The target was a winged helix domain-containing protein from the Acinetobacter calcoaceticus/baumannii complex.

Target sequence: LREFSILFARIITSYQVEIEVEDLNAILSEGYELLLEPASRLLYTEQNGILKFWGNGEELPIVESFATQLKSIADGKSIPFNSELNNTDILENIVQLLNNSILMLLPPAE

Starting minibinder: SDPELMRLAEELASAVDRFFAATDPAERDRIRAELLAAGDALFEALVERGMSRRASQLARFMERIRNQ

Backbone model:
């Protein structure tokens, strides 16, 4: 069922070529989950207490306030896409990660 | 698992990929019809299984495609 949910999410978001922060604001309360795009690789290292990330071979600029949650996603978890992520800098980061096909949004199941 | 549900989703995904890859307007119109038919089949399968939220999400997607 998770494999179907991932494929389904990819289908219903395929019409969006570029996501904006406003698109994310519209779904913050809808129960979506944020997770790693299955075909992508997201790696991280910790240097001097600071997390650094690489997506598909390129370094990613990640705001510090989102780093711990992104680490969880890199470890194979999904996180709820809700008001805890409702910060302009974080949402702009997520927009870039979605538009670069590093992350994906999973619509809620019934 | 549900192999029929996965098969229907895979057929729809293939049609979606072809629709957005098409550059000829007549070909795009033809693929749009195929996409919507595959979507209807998946929609009915979702309804049969009581997956109402998934069915509603799919219906909204198909409406956007119908208008493109």

All structures and binding outcomes here were computed predictions, not measurements.

## Mutant 1: A9R+L58Y

The starting design was the initial template. It could not be placed reliably on the target, so A9 (helix 1) and L58 (helix 3) had no assignable partners. In silico, the affinity of A9R+L58Y declined relative to the template. The mutant's placement was also uncertain, leaving no contacts to explain the drop.

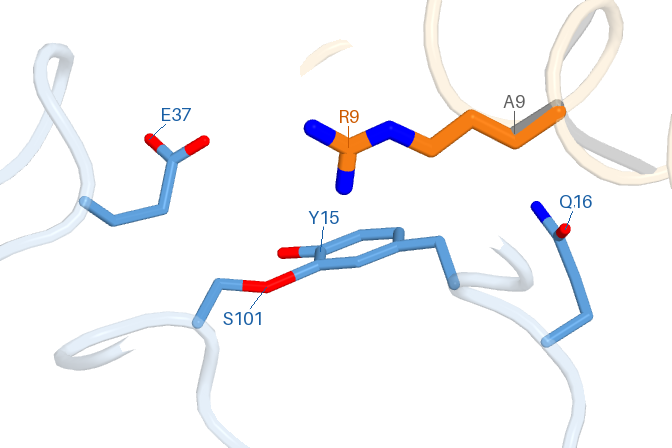
Binder A9R with target Y15, Q16, E37 and S101; close-ups show the old side chain in gray, the new one in orange and target residues in blue. In every panel, a dashed line is a polar contact in that particular model; only those that persist from model to model count as bonds in the text.

## Mutant 2: L5V+M51H+R54A

These substitutions fell in helix 1, the loop before helix 3 and helix 3 itself, all at positions without known contacts. With L5V+M51H+R54A included, the binder was predicted to underperform the template. No dependable binding mode emerged, and the cause stayed unclear.

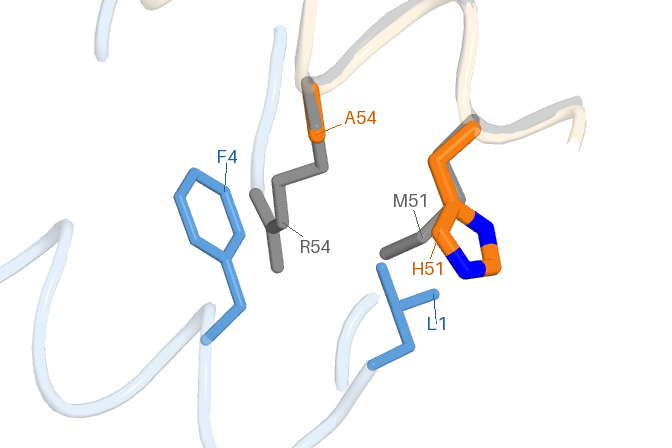
Binder R54A and M51H with target L1 and F4.

## Mutant 3: L58V

L58V shortened a helix 3 side chain whose partners were still undefined. It was expected to weaken binding. Valine suits helices less well than leucine, but the complex remained too uncertain to support an explanation.

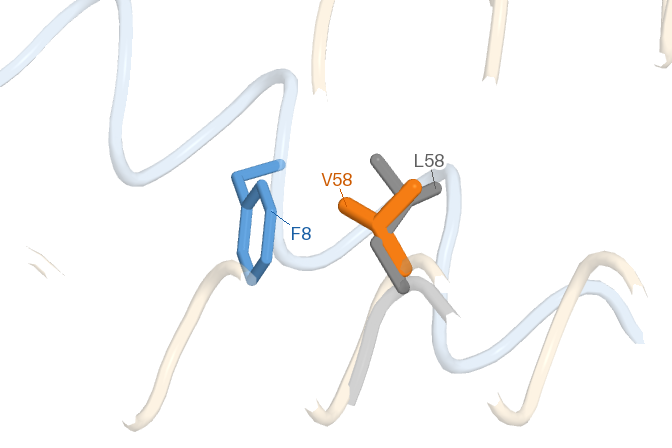
Binder L58V with target F8.

## Mutant 4: F19M+R53F+R54E

F19M changed helix 1, while R53F and R54E replaced adjacent arginines in helix 3; none of the old residues had established contacts. Together they were predicted to favor binding, and this mutant became the template.

A well-defined complex now appeared. Binder F53 sat among target I19, D23, I27, Y32 and L105. Binder E54 lay against target F8 and Y32 and hydrogen-bonded to the latter, and binder M19 touched target Y15. Replacing a charged side chain with an aromatic ring in a largely hydrophobic pocket plausibly anchored the binder, though this mutant could not apportion the credit.

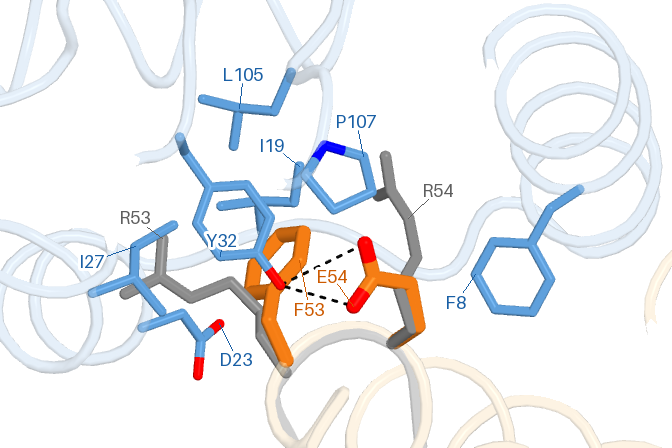
Binder R53F and R54E with target F8, I19, D23, I27, Y32, L105 and P107.

## Mutant 5: F53Y

F53Y added a hydroxyl to the ring held by target I19, D23, I27, Y32 and L105. Taken alone, it was predicted to make binding less tight than the template's. The binder's placement became uncertain again, suggesting that the pocket lacked either room or a hydrogen-bonding partner for the hydroxyl.

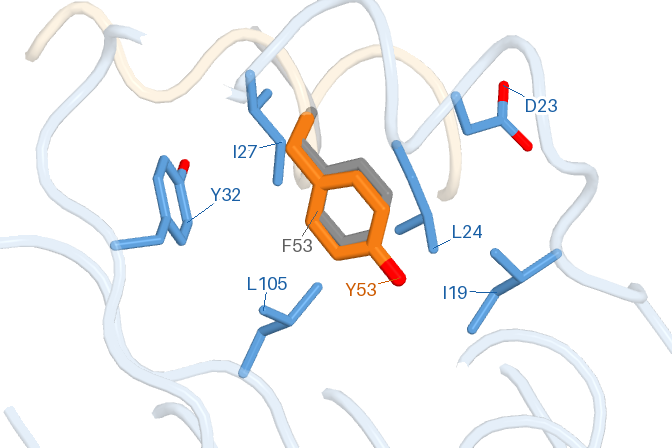
Binder F53Y with target I19, D23, L24, I27, Y32 and L105.

## Mutant 6: A9G+R64K

Binder A9 rested against target F4 and L7, and binder R64 against target Y15. In silico, the affinity of A9G+R64K was on par with the template, which was retained.

G9 only grazed target F4, L7 and I11, while K64 met target Y15 and V17, and binder L42 picked up target F4. Lysine preserved a long, positive side chain, and the added contacts may have offset the missing methyl group.

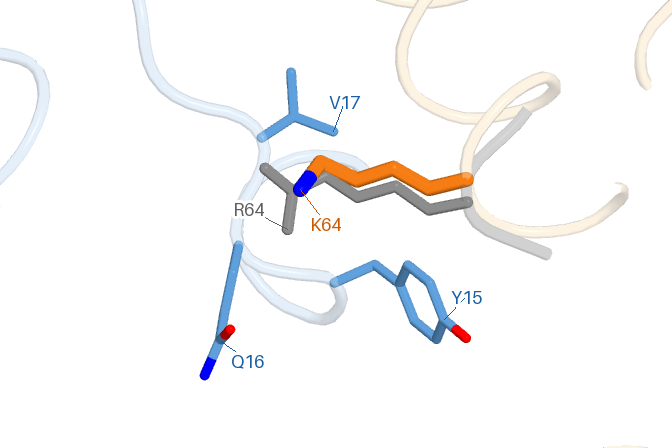
Binder R64K with target Y15, Q16 and V17.

## Mutant 7: A9L+F53A+Q57A

Binder A9 touched target F4 and L7, F53 filled the pocket by target Y32, and Q57 lay along target F8 and I12. With A9L+F53A+Q57A included, the binder was predicted to fall far short of the template. No reliable complex remained. Emptying the pocket was a likely cause, although crowding at position 9 or shortening Q57 could have contributed.

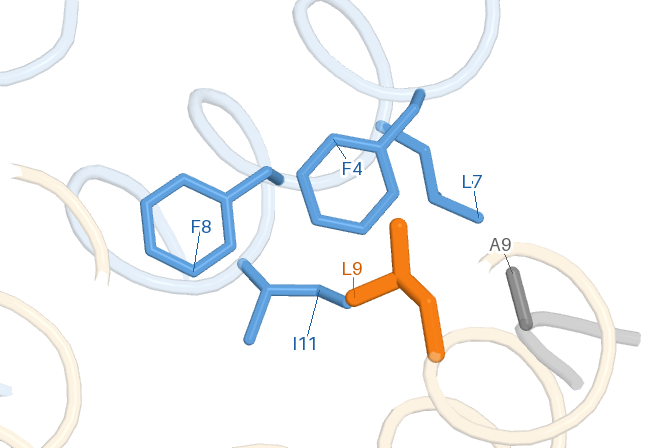
Binder A9L with target F4, L7, F8 and I11.

## Mutant 8: F53A+F61Y

Binder F53 occupied its pocket, and F61, two turns along helix 3, contacted target I11, I12 and Y15. F53A+F61Y was expected to weaken binding greatly. The model no longer settled on an arrangement. Both aromatic contacts had been altered at once, so their effects could not be separated here.

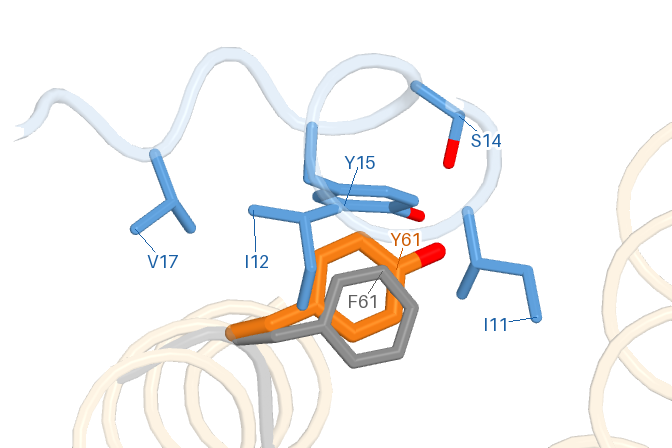
Binder F61Y with target I11, I12, S14, Y15 and V17.

## Mutant 9: L12R+L46Y+F53A

Binder L12 touched target I11, L46 in helix 2 touched target F4 and F8, and F53 sat in the pocket. Within the binding region, L12R+L46Y+F53A strongly disfavored predicted binding, and the binder lost its defined position. A charge beside target I11 may have hurt, but F53A, shared with mutants 7 and 8, was the common suspect.

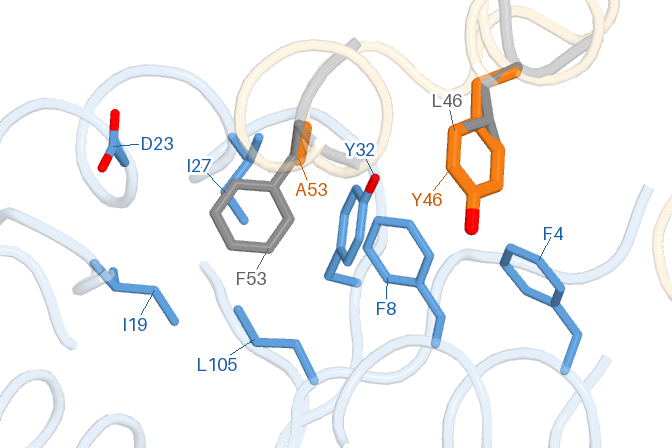
Binder F53A and L46Y with target F4, F8, I19, D23, I27, Y32 and L105.

## Mutant 10: F20N+L46Y

Binder F20 leaned on target Y15, and L46 on target F4 and F8. The F20N+L46Y mutant was predicted to bind less tightly than the template.

N20 hydrogen-bonded to target Y15, and Y46 kept the leucine's partners. Elsewhere, binder A13, V16 and E54 gained contacts, while M6 left target L7 and Q68 left target Y15. The new hydrogen bond may have been a poor trade for the ring, or the bulkier Y46 may have shifted the fit.

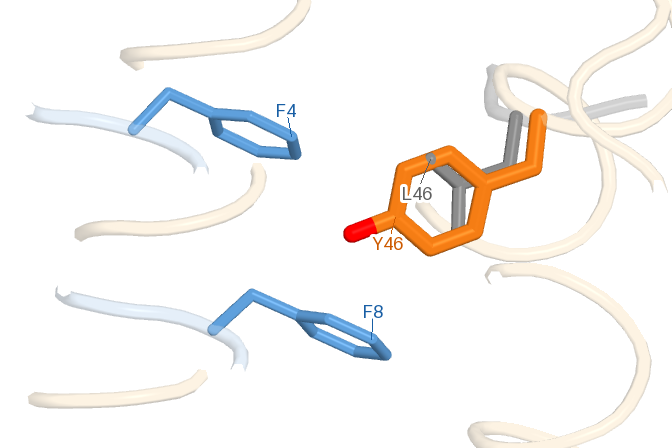
Binder L46Y with target F4 and F8.

## Mutant 11: I65V

I65V trimmed one carbon from a residue that touched target Y15 near the end of helix 3. In silico, affinity improved greatly, and the mutant became the template.

V65 still touched target Y15, and binder R64 now reached target V17. The smaller side chain may have let the helix settle closer, though so modest a contact change did not fully explain the gain.

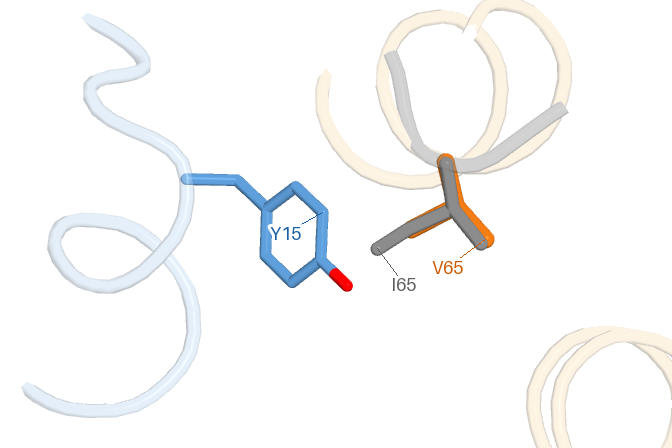
Binder I65V with target Y15.

## Mutant 12: M6A+S56N+R64M

Binder M6 covered target E3, F4 and L7, and S56 had no consistent partner. R64 lay against target Y15 and V17 and hydrogen-bonded to the backbone of target Y15 and Q16. With M6A+S56N+R64M included, the binder was predicted to underperform the template by a wide margin.

Neither A6 nor N56 engaged the target, and M64 kept only a nonpolar contact with target Y15. Binder M19 gained target Y15, but L46 lost target F8, and E10 came near the like-charged target E3. Weakening both ends of the interface probably accounted for the decline.

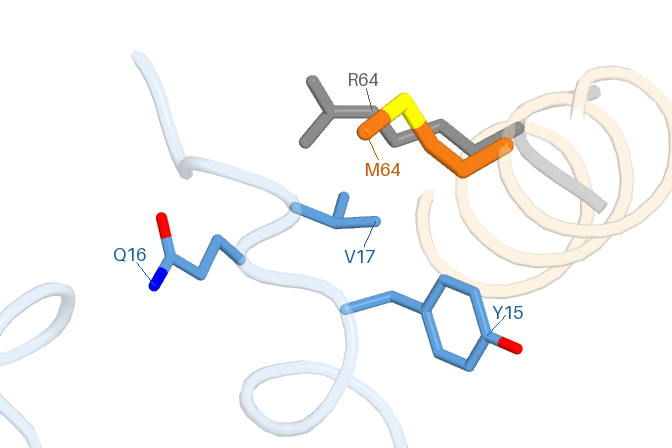
Binder R64M with target Y15, Q16 and V17.

## Mutant 13: F53S+F61Y

Binder F53 still filled the pocket, and F61 met target I11, I12 and Y15. F53S+F61Y was expected to weaken binding sharply. The complex became ill-defined, as with mutant 8. A small, polar serine was presumably unable to stand in for the ring, though F61Y again confounded the reading.

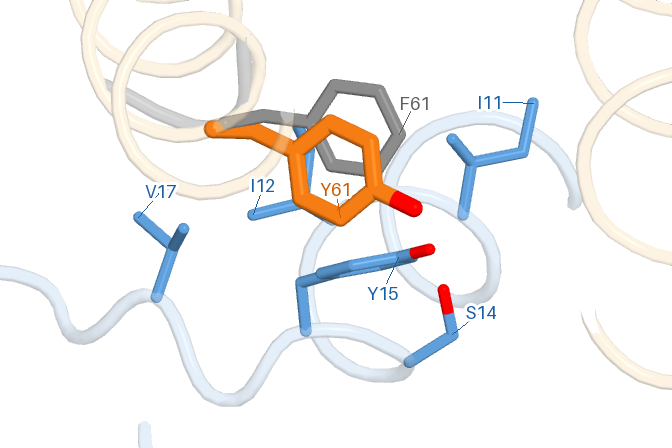
Binder F61Y with target I11, I12, S14, Y15 and V17.

## Mutant 14: F53A

F53A by itself removed the ring from among target I19, D23, I27, Y32 and L105. It strongly disfavored predicted binding, and the binder could no longer be placed with confidence. This supported F53 as an anchor and suggested that its removal would have been enough to undermine mutants 7 to 9.

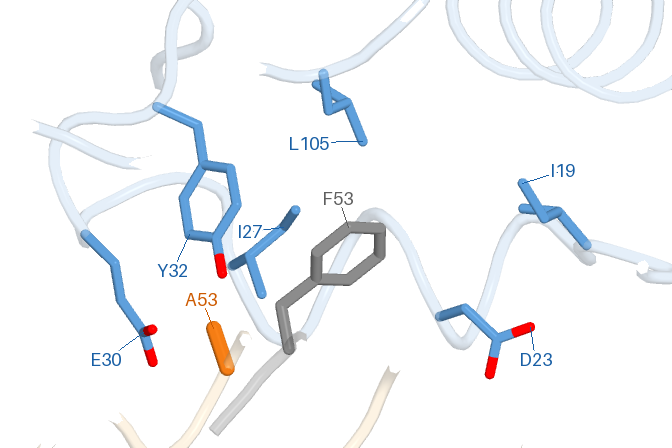
Binder F53A with target I19, D23, I27, E30, Y32 and L105.

## Mutant 15: A13L+R60A

Binder A13 touched target L7 and I11. R60 lay on target V17, hydrogen-bonded to the backbone of target E18 and formed a salt bridge with target D23. A13L+R60A was predicted to bind far less tightly than the template.

L13 kept only target I11, A60 kept only target V17, and binder R64 lost its hold on that valine. Removing the arginine's polar bonds to this acidic stretch was a likely cause, although the larger L13 may also have fitted poorly.

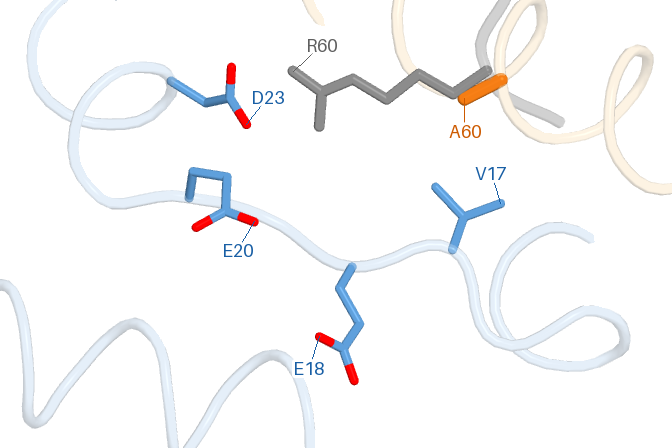
Binder R60A with target V17, E18, E20 and D23.

## Mutant 16: A15V+Q68D

Binder A15 in helix 1 made no lasting contact, while the C-terminal Q68 touched target Y15. In silico, the affinity of A15V+Q68D improved, and it became the template.

Binder V15 stayed off the interface, and D68 added a hydrogen bond to target Y15. Farther away, binder S52 hydrogen-bonded to target E30, and the F53 backbone to target Y32. Aspartate is a good acceptor for a tyrosine hydroxyl, which may have helped, but an indirect effect of A15V could not be excluded.

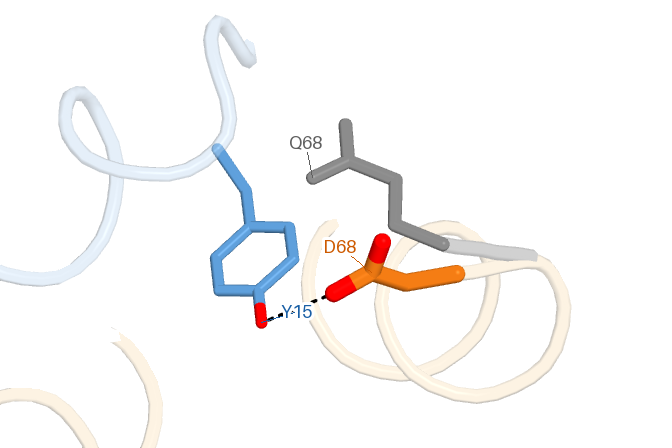
Binder Q68D with target Y15.

## Mutant 17: F20H+A22V+R64P

Binder F20 contacted target S14 and Y15, and the loop residue A22 had no regular partner. R64 lay against target Y15 and V17 and hydrogen-bonded to the Y15 backbone. With F20H+A22V+R64P included, the binder was predicted to trail the template badly.

H20 retained only target Y15, and neither V22 nor P64 engaged the target. Binder V65 lost its contact with target Y15, and the hydrogen bonds from D68 and the F53 backbone disappeared. Proline may have distorted the end of helix 3.

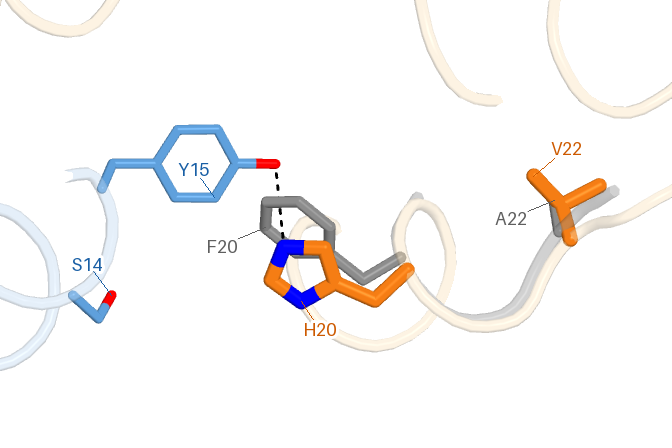
Binder F20H and A22V with target S14 and Y15.

## Mutant 18: R64P

R64P alone replaced the arginine that gripped target Y15 and V17. It was expected to weaken binding severely.

P64 made no persistent contact. Binder F61 gained target V17, but D68 left target Y15 and the F53 backbone lost its bond to target Y32. Proline cannot donate hydrogen bonds and disrupts helices, so it probably both removed the arginine's interactions and displaced the C-terminus. It could account for much of mutant 17's decline.

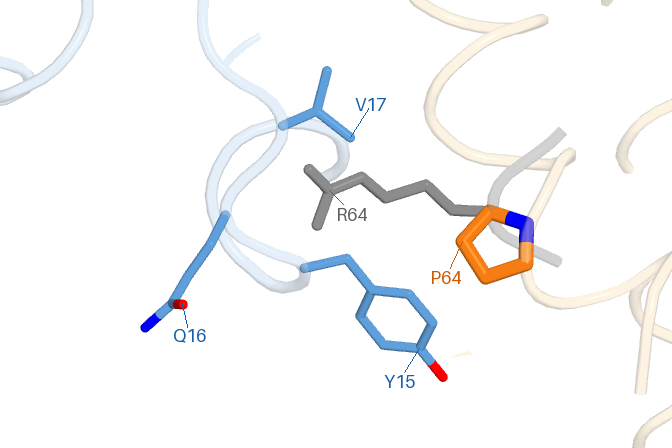
Binder R64P with target Y15, Q16 and V17.

## Mutant 19: F61Y

F61Y added a hydroxyl to the ring set against target I11, I12 and Y15. This single substitution strongly disfavored predicted binding.

Y61 kept those partners, reached target V17 and hydrogen-bonded to target S14. Binder M19 and R64 also gained interactions, while Q57 lost target I12. The contacts did not explain so large a drop; burying the hydroxyl may have cost more than its hydrogen bond returned.

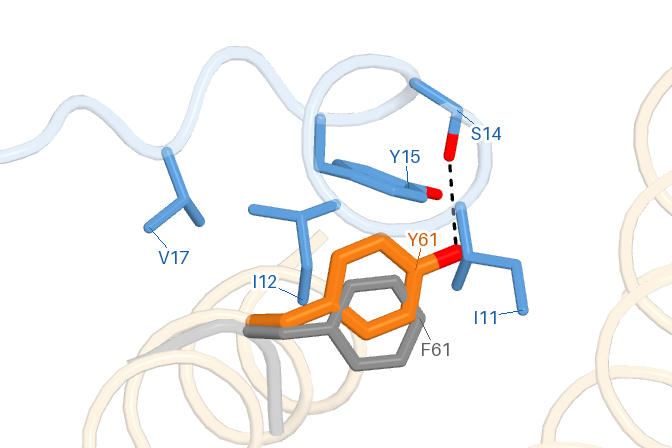
Binder F61Y with target I11, I12, S14, Y15 and V17.

## What the predictions favored

The best design was mutant 16, carrying F19M+R53F+R54E, I65V and A15V+Q68D. It had a confidently modelled interface and was predicted to bind far better than the starting design.

Final sequence: SDPELMRLAEELASVVDRMFAATDPAERDRIRAELLAAGDALFEALVERGMSFEASQLARFMERVRND

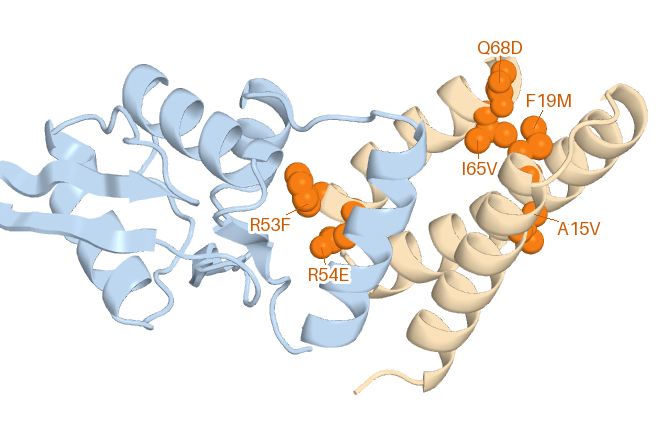
The final complex, with the target in pale blue, the binder in pale orange and side chains that differ from the start as orange spheres.

The predictions favored an interface built around two phenylalanines on binder helix 3: F53 in the pocket of target I19, D23, I27, Y32 and L105, and F61 against target I11, I12 and Y15. Long, positive side chains suited the neighboring target loop. Binder R60 paired with target E20 and D23, and R64 bonded to the target Y15 backbone, with lysine apparently tolerated at 64 in an earlier template.

Around target Y15, the models preferred valine to isoleucine at binder position 65 and, less certainly, aspartate at 68 and phenylalanine at 20. Binder L5, M6, A9, L12, A13, L42, L46 and L58 supplied nonpolar cover for target F4, L7, F8 and I11. Binder D17, S52 and E54 made polar bonds to target R10, E30 and Y32, respectively. These supporting roles were not isolated in the docked design.

The clearest things to avoid were alanine at 53, tyrosine at 53 or 61, and proline at 64. Shortening M6 or R60 and putting methionine at 64 also looked unfavorable, though only in combined mutants. An extra hydrogen bond did not by itself make a design better in these predictions.